# Mutating a nanobody against a clostridial ribose 5-phosphate isomerase

The target, ribose 5-phosphate isomerase from Clostridia (possibly a single domain of it): MLKIKGVNKINKYENIIMILCQYYEVNYEEFNKLLKKREKSYLTVLLMKKFRCLNSEGLKEKLGIISNRSLHYKIKIAEEKILINKKFRDEYFELEEKIKENLKNA

The starting nanobody: EVQLVESGGGLVQPGGSLRLSCAASGFTFTRNDIIGWVRRAPGKGEELVARLSPVIRKTYYADSVKGRFTISADISKNTAYLQMNSLRVEDTAVYYCARLPLGGAGVDAVDIWGQGTLVTVSS

Co-folded model of the target and the binder:
């Protein structure tokens, strides 16, 4: 198995944040504002769940959430949105696919 | 020290093709870098003709070139490309490779400019 030297890797959580920034065409500060104003916060938490990043350092702070209980509540609301909101669902699946493709190519 | 160096320009007849290359030196394209191509035609202002968000492979093309131009990058070679097909006389311009920061969308956001390469489309 061939090892590539000298390449710094971004962890999965940071990679997903960068993908979201590129998708929404915002920088990190602008993205943090979107999350704190609850825009895109449900979609982001659902993606973080899908890719096993819920325990990532800083996620609750970006979401403006203090406790794991509040995080799980947000996940439950986001899961309901998948069922009932077409725009949310379409956007979620588009982002899920782009993240999967990016992680496979990493 | 930090440079973008374009190549591949030249004289071509209408309907022809050219492939522009842009090599970065003094820095490495990062996953946060947005790559662009800007052109300036004689007597005209700057036009962003293509932009690439390389991690998600999201592209933007100006309407004037959509369907004819393709932006790409090979991060391992620290190089970006612009494939230009079905060239027209109005594509005559100096073409600049550009780096934009994350969240940058237009010419005003460009923070590293190339030196430019001349493309002339003429009979």

The site on the target is mostly helical. Its helices contribute Asn15, Met18, Ile19, Cys21, Gln22, Tyr23, Tyr28, Glu30, Lys98 and Asn102, while loops add Ile10, Glu25, Val26 and Asn27. Numbering runs sequentially along each chain and follows no antibody scheme.

All structures and mutation effects here come from computation, and none has been measured in the lab. Each design mutates the nanobody's parent sequence, meaning the best one so far, and is compared with it.

## Design 1: Asn32Phe and Arg57Ser

Asn32 lies in CDR1 and Arg57 in CDR2, two of the nanobody's three binding loops. The starting sequence cannot be placed reliably on the target, so neither has defined contacts.

The pair is predicted to be neutral and is not kept. The model does show Phe32 against target Ile10, Asn15 and Met18, with its backbone hydrogen-bonded to target Gln22, while Ser57 makes no lasting contact. These contacts do not explain the unchanged ranking.

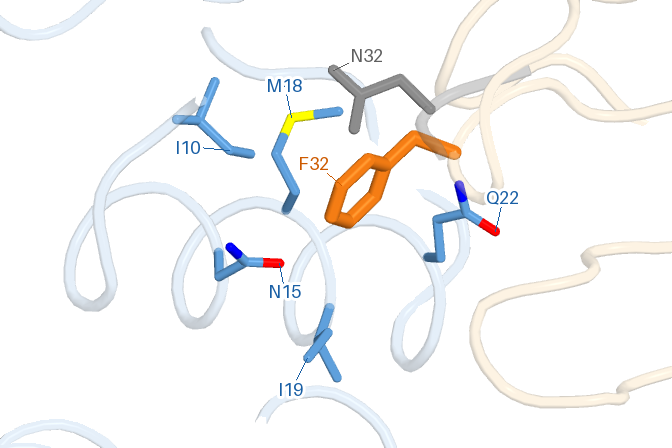
Asn32Phe near target Ile10, Asn15, Met18 and Gln22, with the old binder laid onto the new pose, the old side chain gray, the new one orange and target residues blue. The close-ups each come from a single predicted structure, whose polar contacts are dashed; the description keeps to bonds found in a majority of the models.

## Design 2: Asn32Phe, Lys58Arg, Ala105Thr and Val110Ile

Asn32Phe now comes with Lys58Arg in CDR2 and with Ala105Thr and Val110Ile in CDR3, again with no earlier contacts to compare.

The design ranks better and becomes the parent sequence. Phe32 rests on target Ile10, Met18 and Ile19, and its backbone bonds to target Gln22. Arg58 lies against target Tyr23, hydrogen-bonds to that residue's backbone and forms a salt bridge with target Glu25. Thr105 touches the same glutamate, while Ile110 has no steady partner. A ring on a hydrophobic patch and a positive charge beside an acid both plausibly help, though no single mutation can take the credit.

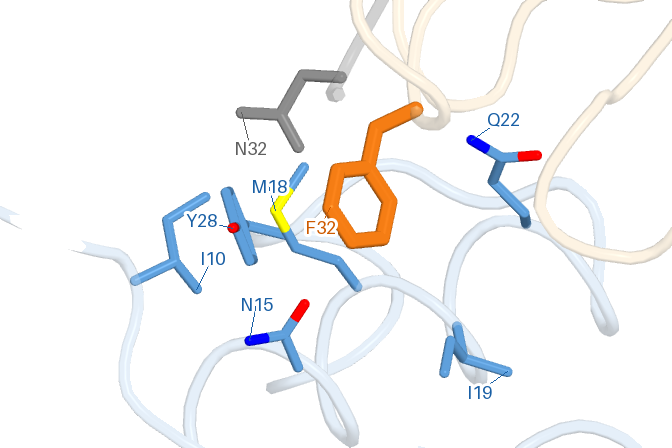
Asn32Phe with target Ile10, Asn15, Met18, Ile19, Gln22 and Tyr28.

## Design 3: Phe32Ile and Leu102Trp

Phe32 covers the target's hydrophobic patch, and Leu102 in CDR3 sits against target Cys21, Gln22 and Asn27. The first shrinks and the second grows.

This is predicted to impair binding severely, leaving no reliable pose. Isoleucine may cover the patch less well than a flat ring, or tryptophan may be too large for leucine's place.

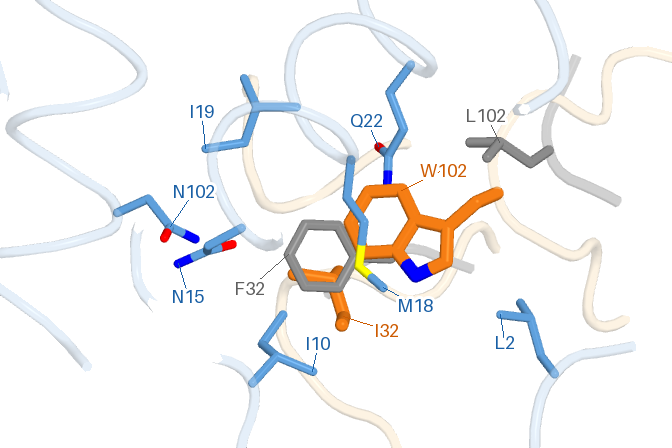
Leu102Trp and Phe32Ile with target Ile10, Met18, Ile19 and Gln22.

## Design 4: Val55Tyr and Gly103Lys

Val55 in CDR2 contacts target Ile19, Gln22 and Asn102, with a backbone hydrogen bond to the last. Gly103 in CDR3 only grazes the target loop from Glu25 to Asn27.

The result ranks far worse and cannot be placed with confidence. Both replacements add considerable bulk near the target, so crowding is a reasonable guess.

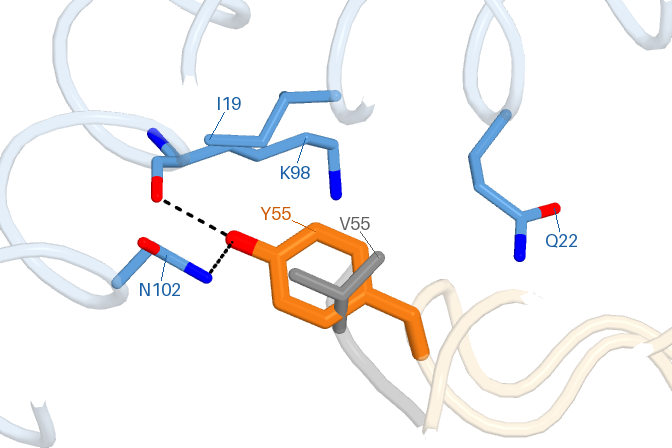
Val55Tyr with target Ile19, Gln22, Lys98 and Asn102.

## Design 5: Ser53Thr and Arg57Ser

In CDR2, Ser53 touches target Gln22, and Arg57 forms a salt bridge with target Glu101.

The mutations are predicted to improve binding, and both are carried forward. Thr53 stays on target Gln22, while Ser57 merely brushes target Lys98. The salt bridge is gone, as are Val55's hydrogen bond and Ile56's contact with target Gln22. Threonine's extra methyl may improve the fit, but the contacts, mostly losses, do not account for the gain.

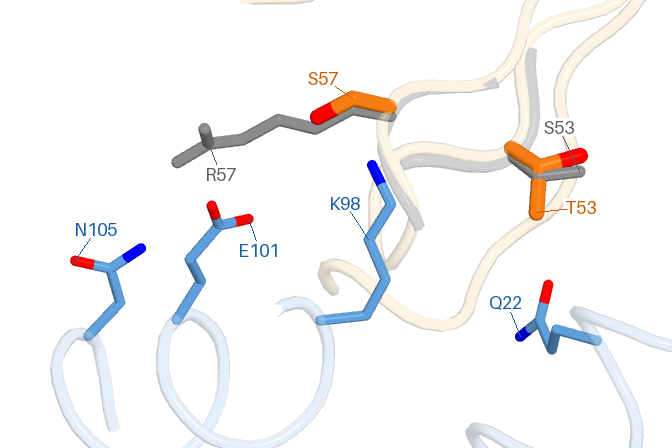
Ser53Thr and Arg57Ser with target Gln22, Lys98, Glu101 and Asn105.

## Design 6: Arg31Asn and Asp108Ser

Arg31 in CDR1 leans on target Asn105, whereas Asp108 in CDR3 has no consistent contact.

Removing the two charges is predicted to be beneficial, and this becomes the parent sequence. Neither new residue engages the target steadily. Elsewhere, Phe32 firms up its contact with target Ile19, Ile56 returns to target Gln22, and Gly103 gains a backbone hydrogen bond to that glutamine. The benefit may be indirect, arising from how the loops settle.

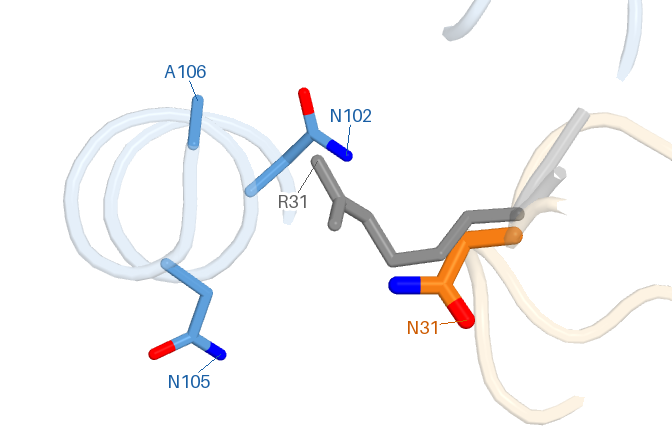
Arg31Asn with target Asn102, Asn105 and Ala106.

## Design 7: Thr30Ala, Phe32Leu, Val55Leu and Gly103Tyr

Thr30 in CDR1 has no regular partner. Phe32 and Val55 both touch target Ile19 and Asn102, among other residues, and Gly103 bonds to target Gln22.

Together the four are predicted to be strongly deleterious, and no dependable pose remains. Losing the ring at 32 or enlarging 55 or 103 could each be responsible, echoing designs 3 and 4.

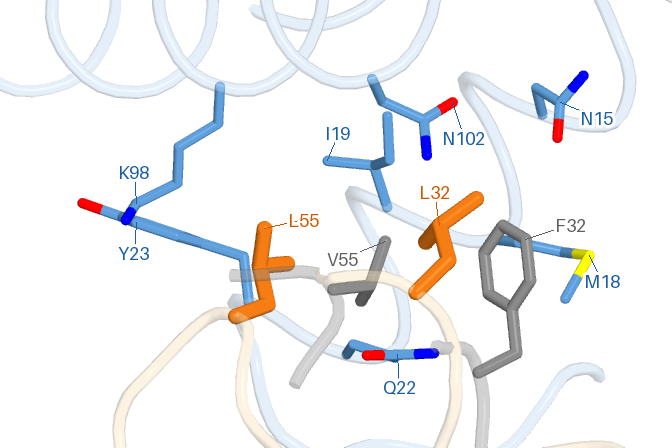
Phe32Leu and Val55Leu with target Met18, Ile19, Gln22 and Asn102.

## Design 8: Ile56Tyr and Leu102Gly

Ile56 in CDR2 lies against target Gln22, Tyr23 and Lys98, with a backbone hydrogen bond to the lysine. Leu102 contacts target Met18, Cys21, Gln22 and Tyr28.

This design is predicted to bind more weakly, and its pose shifts. Tyr56 keeps the same three neighbors and hydrogen-bonds to the backbone of target Ile19, but Gly102 hardly reaches the surface. Val55 trades target Ile19 for Lys98, Phe32 trades target Asn15 for Glu101, and Thr53 leaves target Gln22. The lost leucine packing may outweigh anything tyrosine adds.

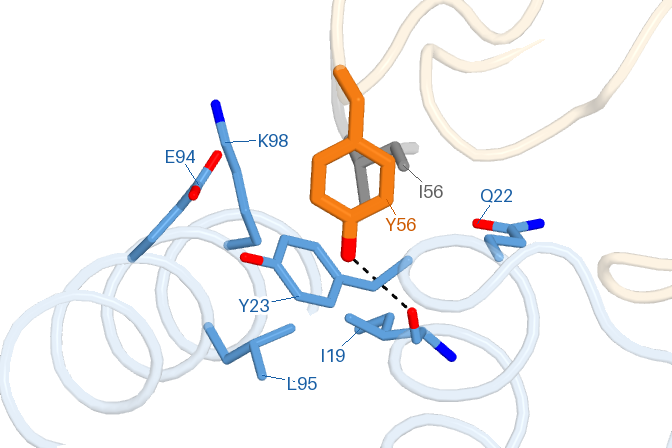
Ile56Tyr with target Ile19, Gln22, Tyr23 and Lys98.

## Design 9: Arg51Tyr and Ile56Glu

Arg51 in CDR2 forms a salt bridge with target Glu25, and Ile56 sits by target Gln22, Tyr23 and Lys98.

The pair ranks far worse, with no trustworthy pose. Tyrosine cannot replace arginine's charge. Glutamate might seem a match for the target lysine, but it probably fits poorly where isoleucine rests against an aromatic ring.

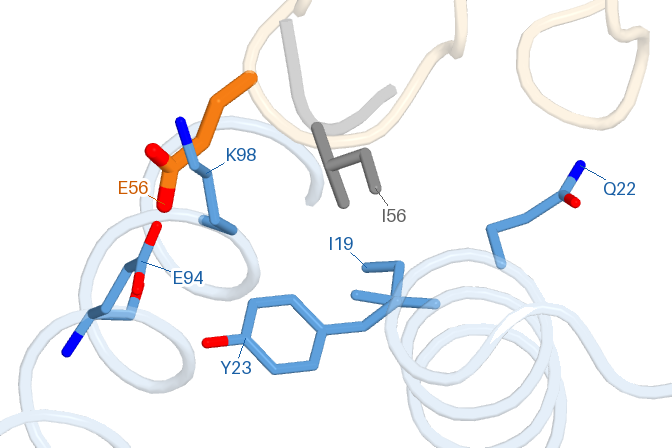
Ile56Glu, laid onto the earlier design's pose, with target Gln22, Tyr23, Glu94 and Lys98.

## Design 10: Ile34Leu and Ile56Val

Ile34 in CDR1 and Ile56 both touch target Gln22. One mutation moves a branch point, and the other removes a carbon.

The predicted effect is a large impairment of binding, and the nanobody loses its defined placement. No contacts are available to explain this, but exact shape may matter at one or both positions.

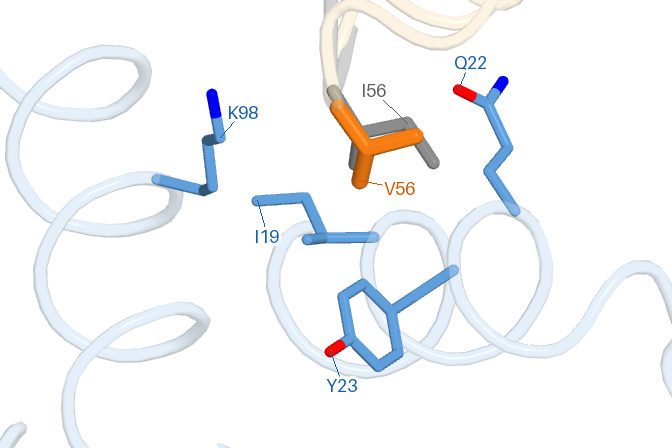
Ile56Val with target Ile19, Gln22, Tyr23 and Lys98.

## Design 11: Thr105Phe and Ser108Asp

Thr105 rests on target Glu25. Ser108, which has no steady contact, reverts to aspartate.

The design ranks far worse, although it retains a pose. Phe105 still touches target Glu25, and Asp108 finds no partner. Ile56's packing and Gly103's hydrogen bond with target Gln22 disappear, and Leu102 exchanges target Met18 for Asn27. A greasy ring may suit the glutamate poorly, or the added negative charge may disturb CDR3.

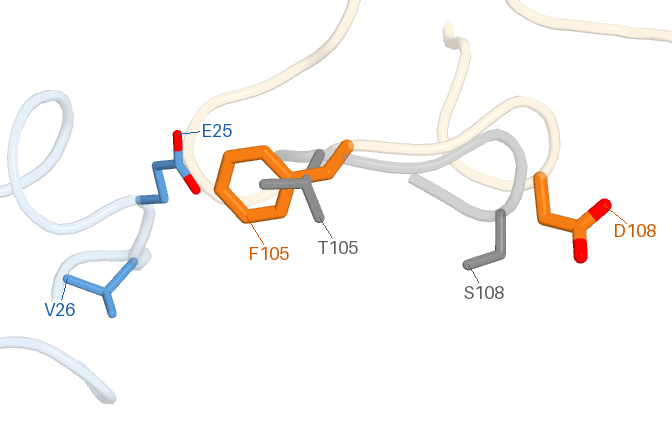
Thr105Phe and Ser108Asp with target Glu25 and Val26.

## Design 12: Thr30Met and Val55Ile

Thr30 makes no lasting contact, while Val55 fits against target Ile19, Gln22 and Asn102.

Weaker binding is predicted. Met30 gains no partner, and Ile55 keeps the first two contacts but loses target Asn102. Phe32 also loses target Asn15 and Ile19, and Leu102 loses target Met18. One extra carbon at 55 may be enough to nudge the neighboring loops off the helix, although Met30 could contribute.

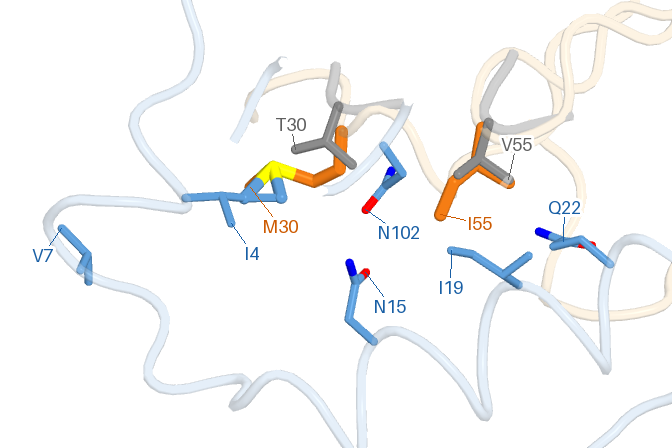
Val55Ile and Thr30Met with target Asn15, Ile19, Gln22 and Asn102.

## Design 13: Phe32Ile and Arg58His

Phe32 covers target Asn15, Met18, Ile19 and Asn102, and Arg58 links target Tyr23 and Glu25.

These mutations are predicted to be highly deleterious and yield no convincing pose. Histidine is shorter than arginine and mostly uncharged, so it is unlikely to keep the salt bridge. As in design 3, the cost of Phe32Ile cannot be separated out.

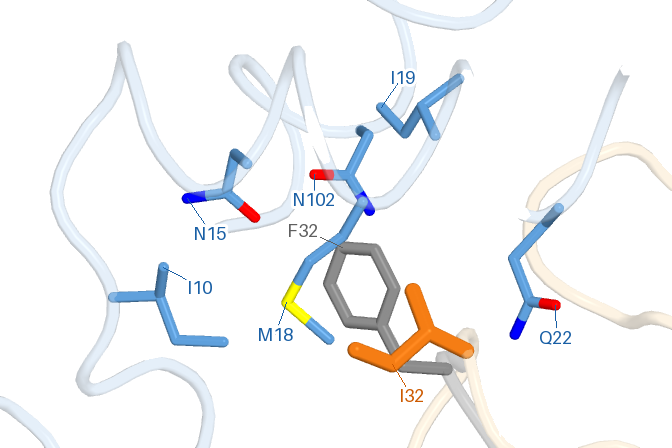
Phe32Ile, laid onto the earlier design's pose, with target Asn15, Met18, Ile19 and Asn102.

## Design 14: Thr53Ile and Arg58Tyr

Thr53 touches target Gln22, and Arg58 supplies one of the two salt bridges to target Glu25.

The variant ranks far worse, and its position on the target is uncertain. Loss of the charge at 58 is again a plausible cause, as is a larger, nonpolar residue beside the glutamine.

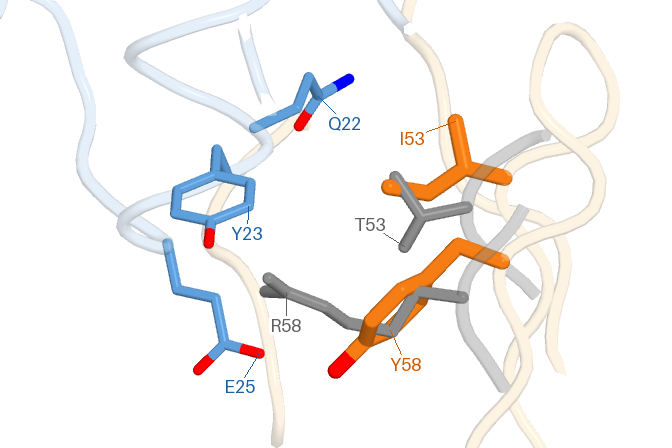
Arg58Tyr and Thr53Ile, laid onto the earlier design's pose, with target Gln22, Tyr23 and Glu25.

## Design 15: Thr53Phe and Gly103His

Both original residues meet target Gln22, Thr53 by packing and Gly103 through its backbone.

Placing rings here is predicted to weaken binding greatly, and no reliable complex emerges. There may be too little room, or CDR3 may need a backbone shape that glycine adopts most easily.

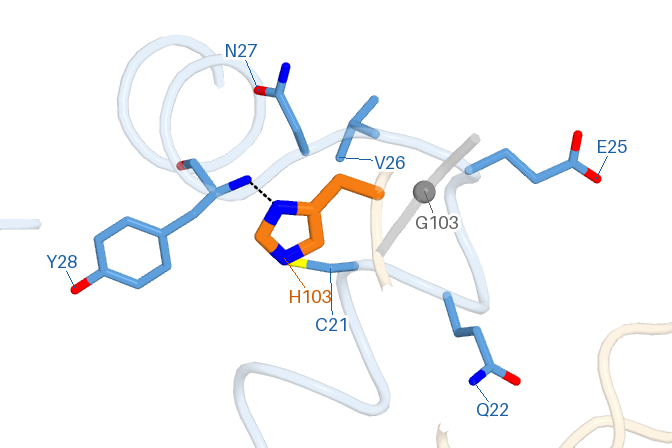
Gly103His with target Cys21, Gln22, Glu25, Val26, Asn27 and Tyr28.

## Design 16: Asp33Ser and Pro101Arg

Neither Asp33 in CDR1 nor Pro101 in CDR3 touches the target consistently, though they adjoin the nanobody's Phe32 and Leu102.

This design is predicted to bind more tightly and replaces design 6 as the parent sequence. The new residues also lack steady contacts. Leu102 swaps target Met18 for Asn27, and Ile56 and Gly103 let go of target Gln22. The same shifts accompany the opposite outcome in design 11, so they do not explain the gain. Altered loop flexibility, or a more positive binder near target Glu25 and Glu30, might help.

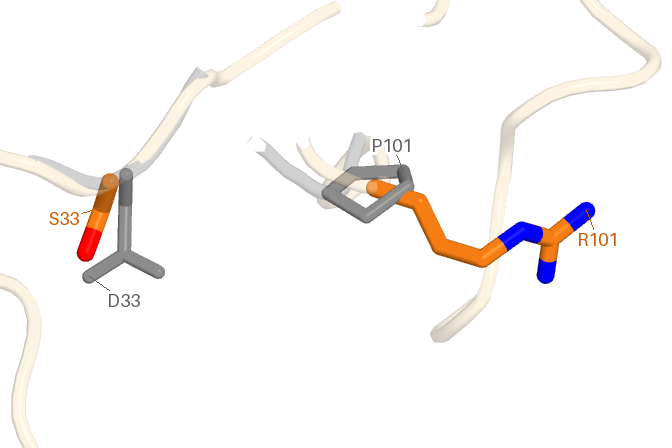
Asp33Ser and Pro101Arg, with no target residue close enough to be drawn.

## Design 17: Phe32Asn and Ser108Asp

Both positions revert to their starting residues. In the parent sequence, Phe32 spans target Ile10, Asn15, Met18 and Ile19, and Ser108 has no regular partner.

The double reversion ranks far worse. Asn32 keeps the backbone hydrogen bond to target Gln22 but packs only against target Met18, and Asp108 remains unengaged. Uncovering the hydrophobic patch is a likely cost, although Asp108 also appears in design 11 and may share the blame.

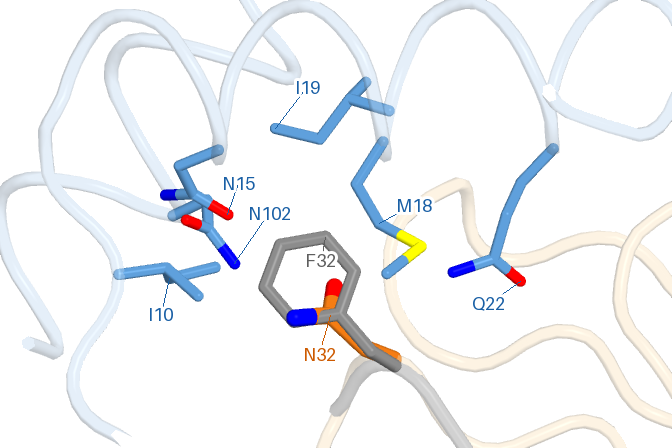
Phe32Asn with target Ile10, Asn15, Met18, Ile19 and Gln22.

## Design 18: Thr53Tyr and Gly103Gln

Thr53 sits on target Gln22, while Gly103 now skims target Glu25, Val26, Asn27 and Glu30.

The pair is predicted to impair binding sharply, with no credible pose. Crowding would fit the earlier enlargements at these positions, though neither is ever mutated alone.

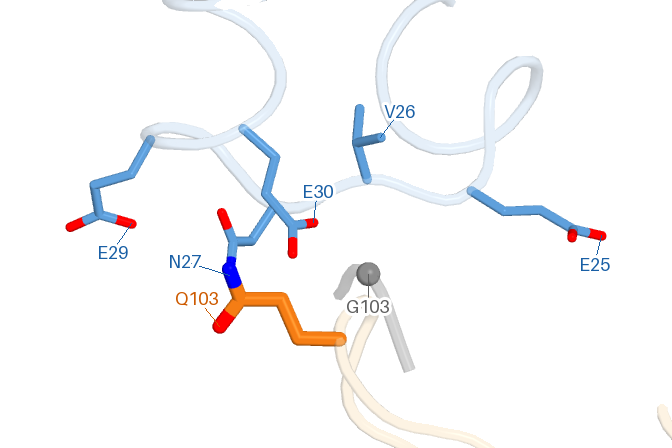
Gly103Gln, laid onto the earlier design's pose, with target Glu25, Val26, Asn27, Glu29 and Glu30.

## What this target wants from a binder

Design 16 is the best overall and ranks far better than the start, with a moderately confident predicted interface. It carries Arg31Asn, Asn32Phe, Asp33Ser, Ser53Thr, Arg57Ser, Lys58Arg, Pro101Arg, Ala105Thr, Asp108Ser and Val110Ile.

Its sequence: EVQLVESGGGLVQPGGSLRLSCAASGFTFTNFSIIGWVRRAPGKGEELVARLTPVISRTYYADSVKGRFTISADISKNTAYLQMNSLRVEDTAVYYCARLRLGGTGVSAIDIWGQGTLVTVSS

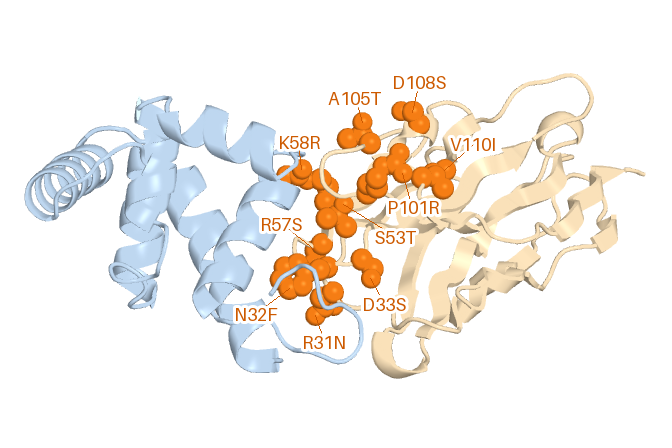
The whole final complex, with the target pale blue, the binder pale orange and side chains that differ from the start as orange spheres.

The predictions favor a binder that surrounds target Gln22, using the backbone of Phe32 and the side chains of Ile34, Thr53, Val55 and Leu102. To one side, they favor an aromatic ring at 32 over target Ile10, Met18 and Ile19. At target Glu25, they favor arginines at 51 and 58, with a small, polar Thr105 alongside. Ile56 extends the interface to target Lys98, and Leu102 reaches target Cys21, Asn27 and Tyr28.

Designs rank worse when they remove the ring at 32 or either of those arginines, enlarge 53, 55 or Gly103, reshape the aliphatic residues at 34, 56 or 102, or restore aspartate at 108. Because the mutations always come in groups, these are patterns and not isolated effects. Once the core contacts are in place, the predictions favor keeping their shapes nearly unchanged and varying the loop residues beside them.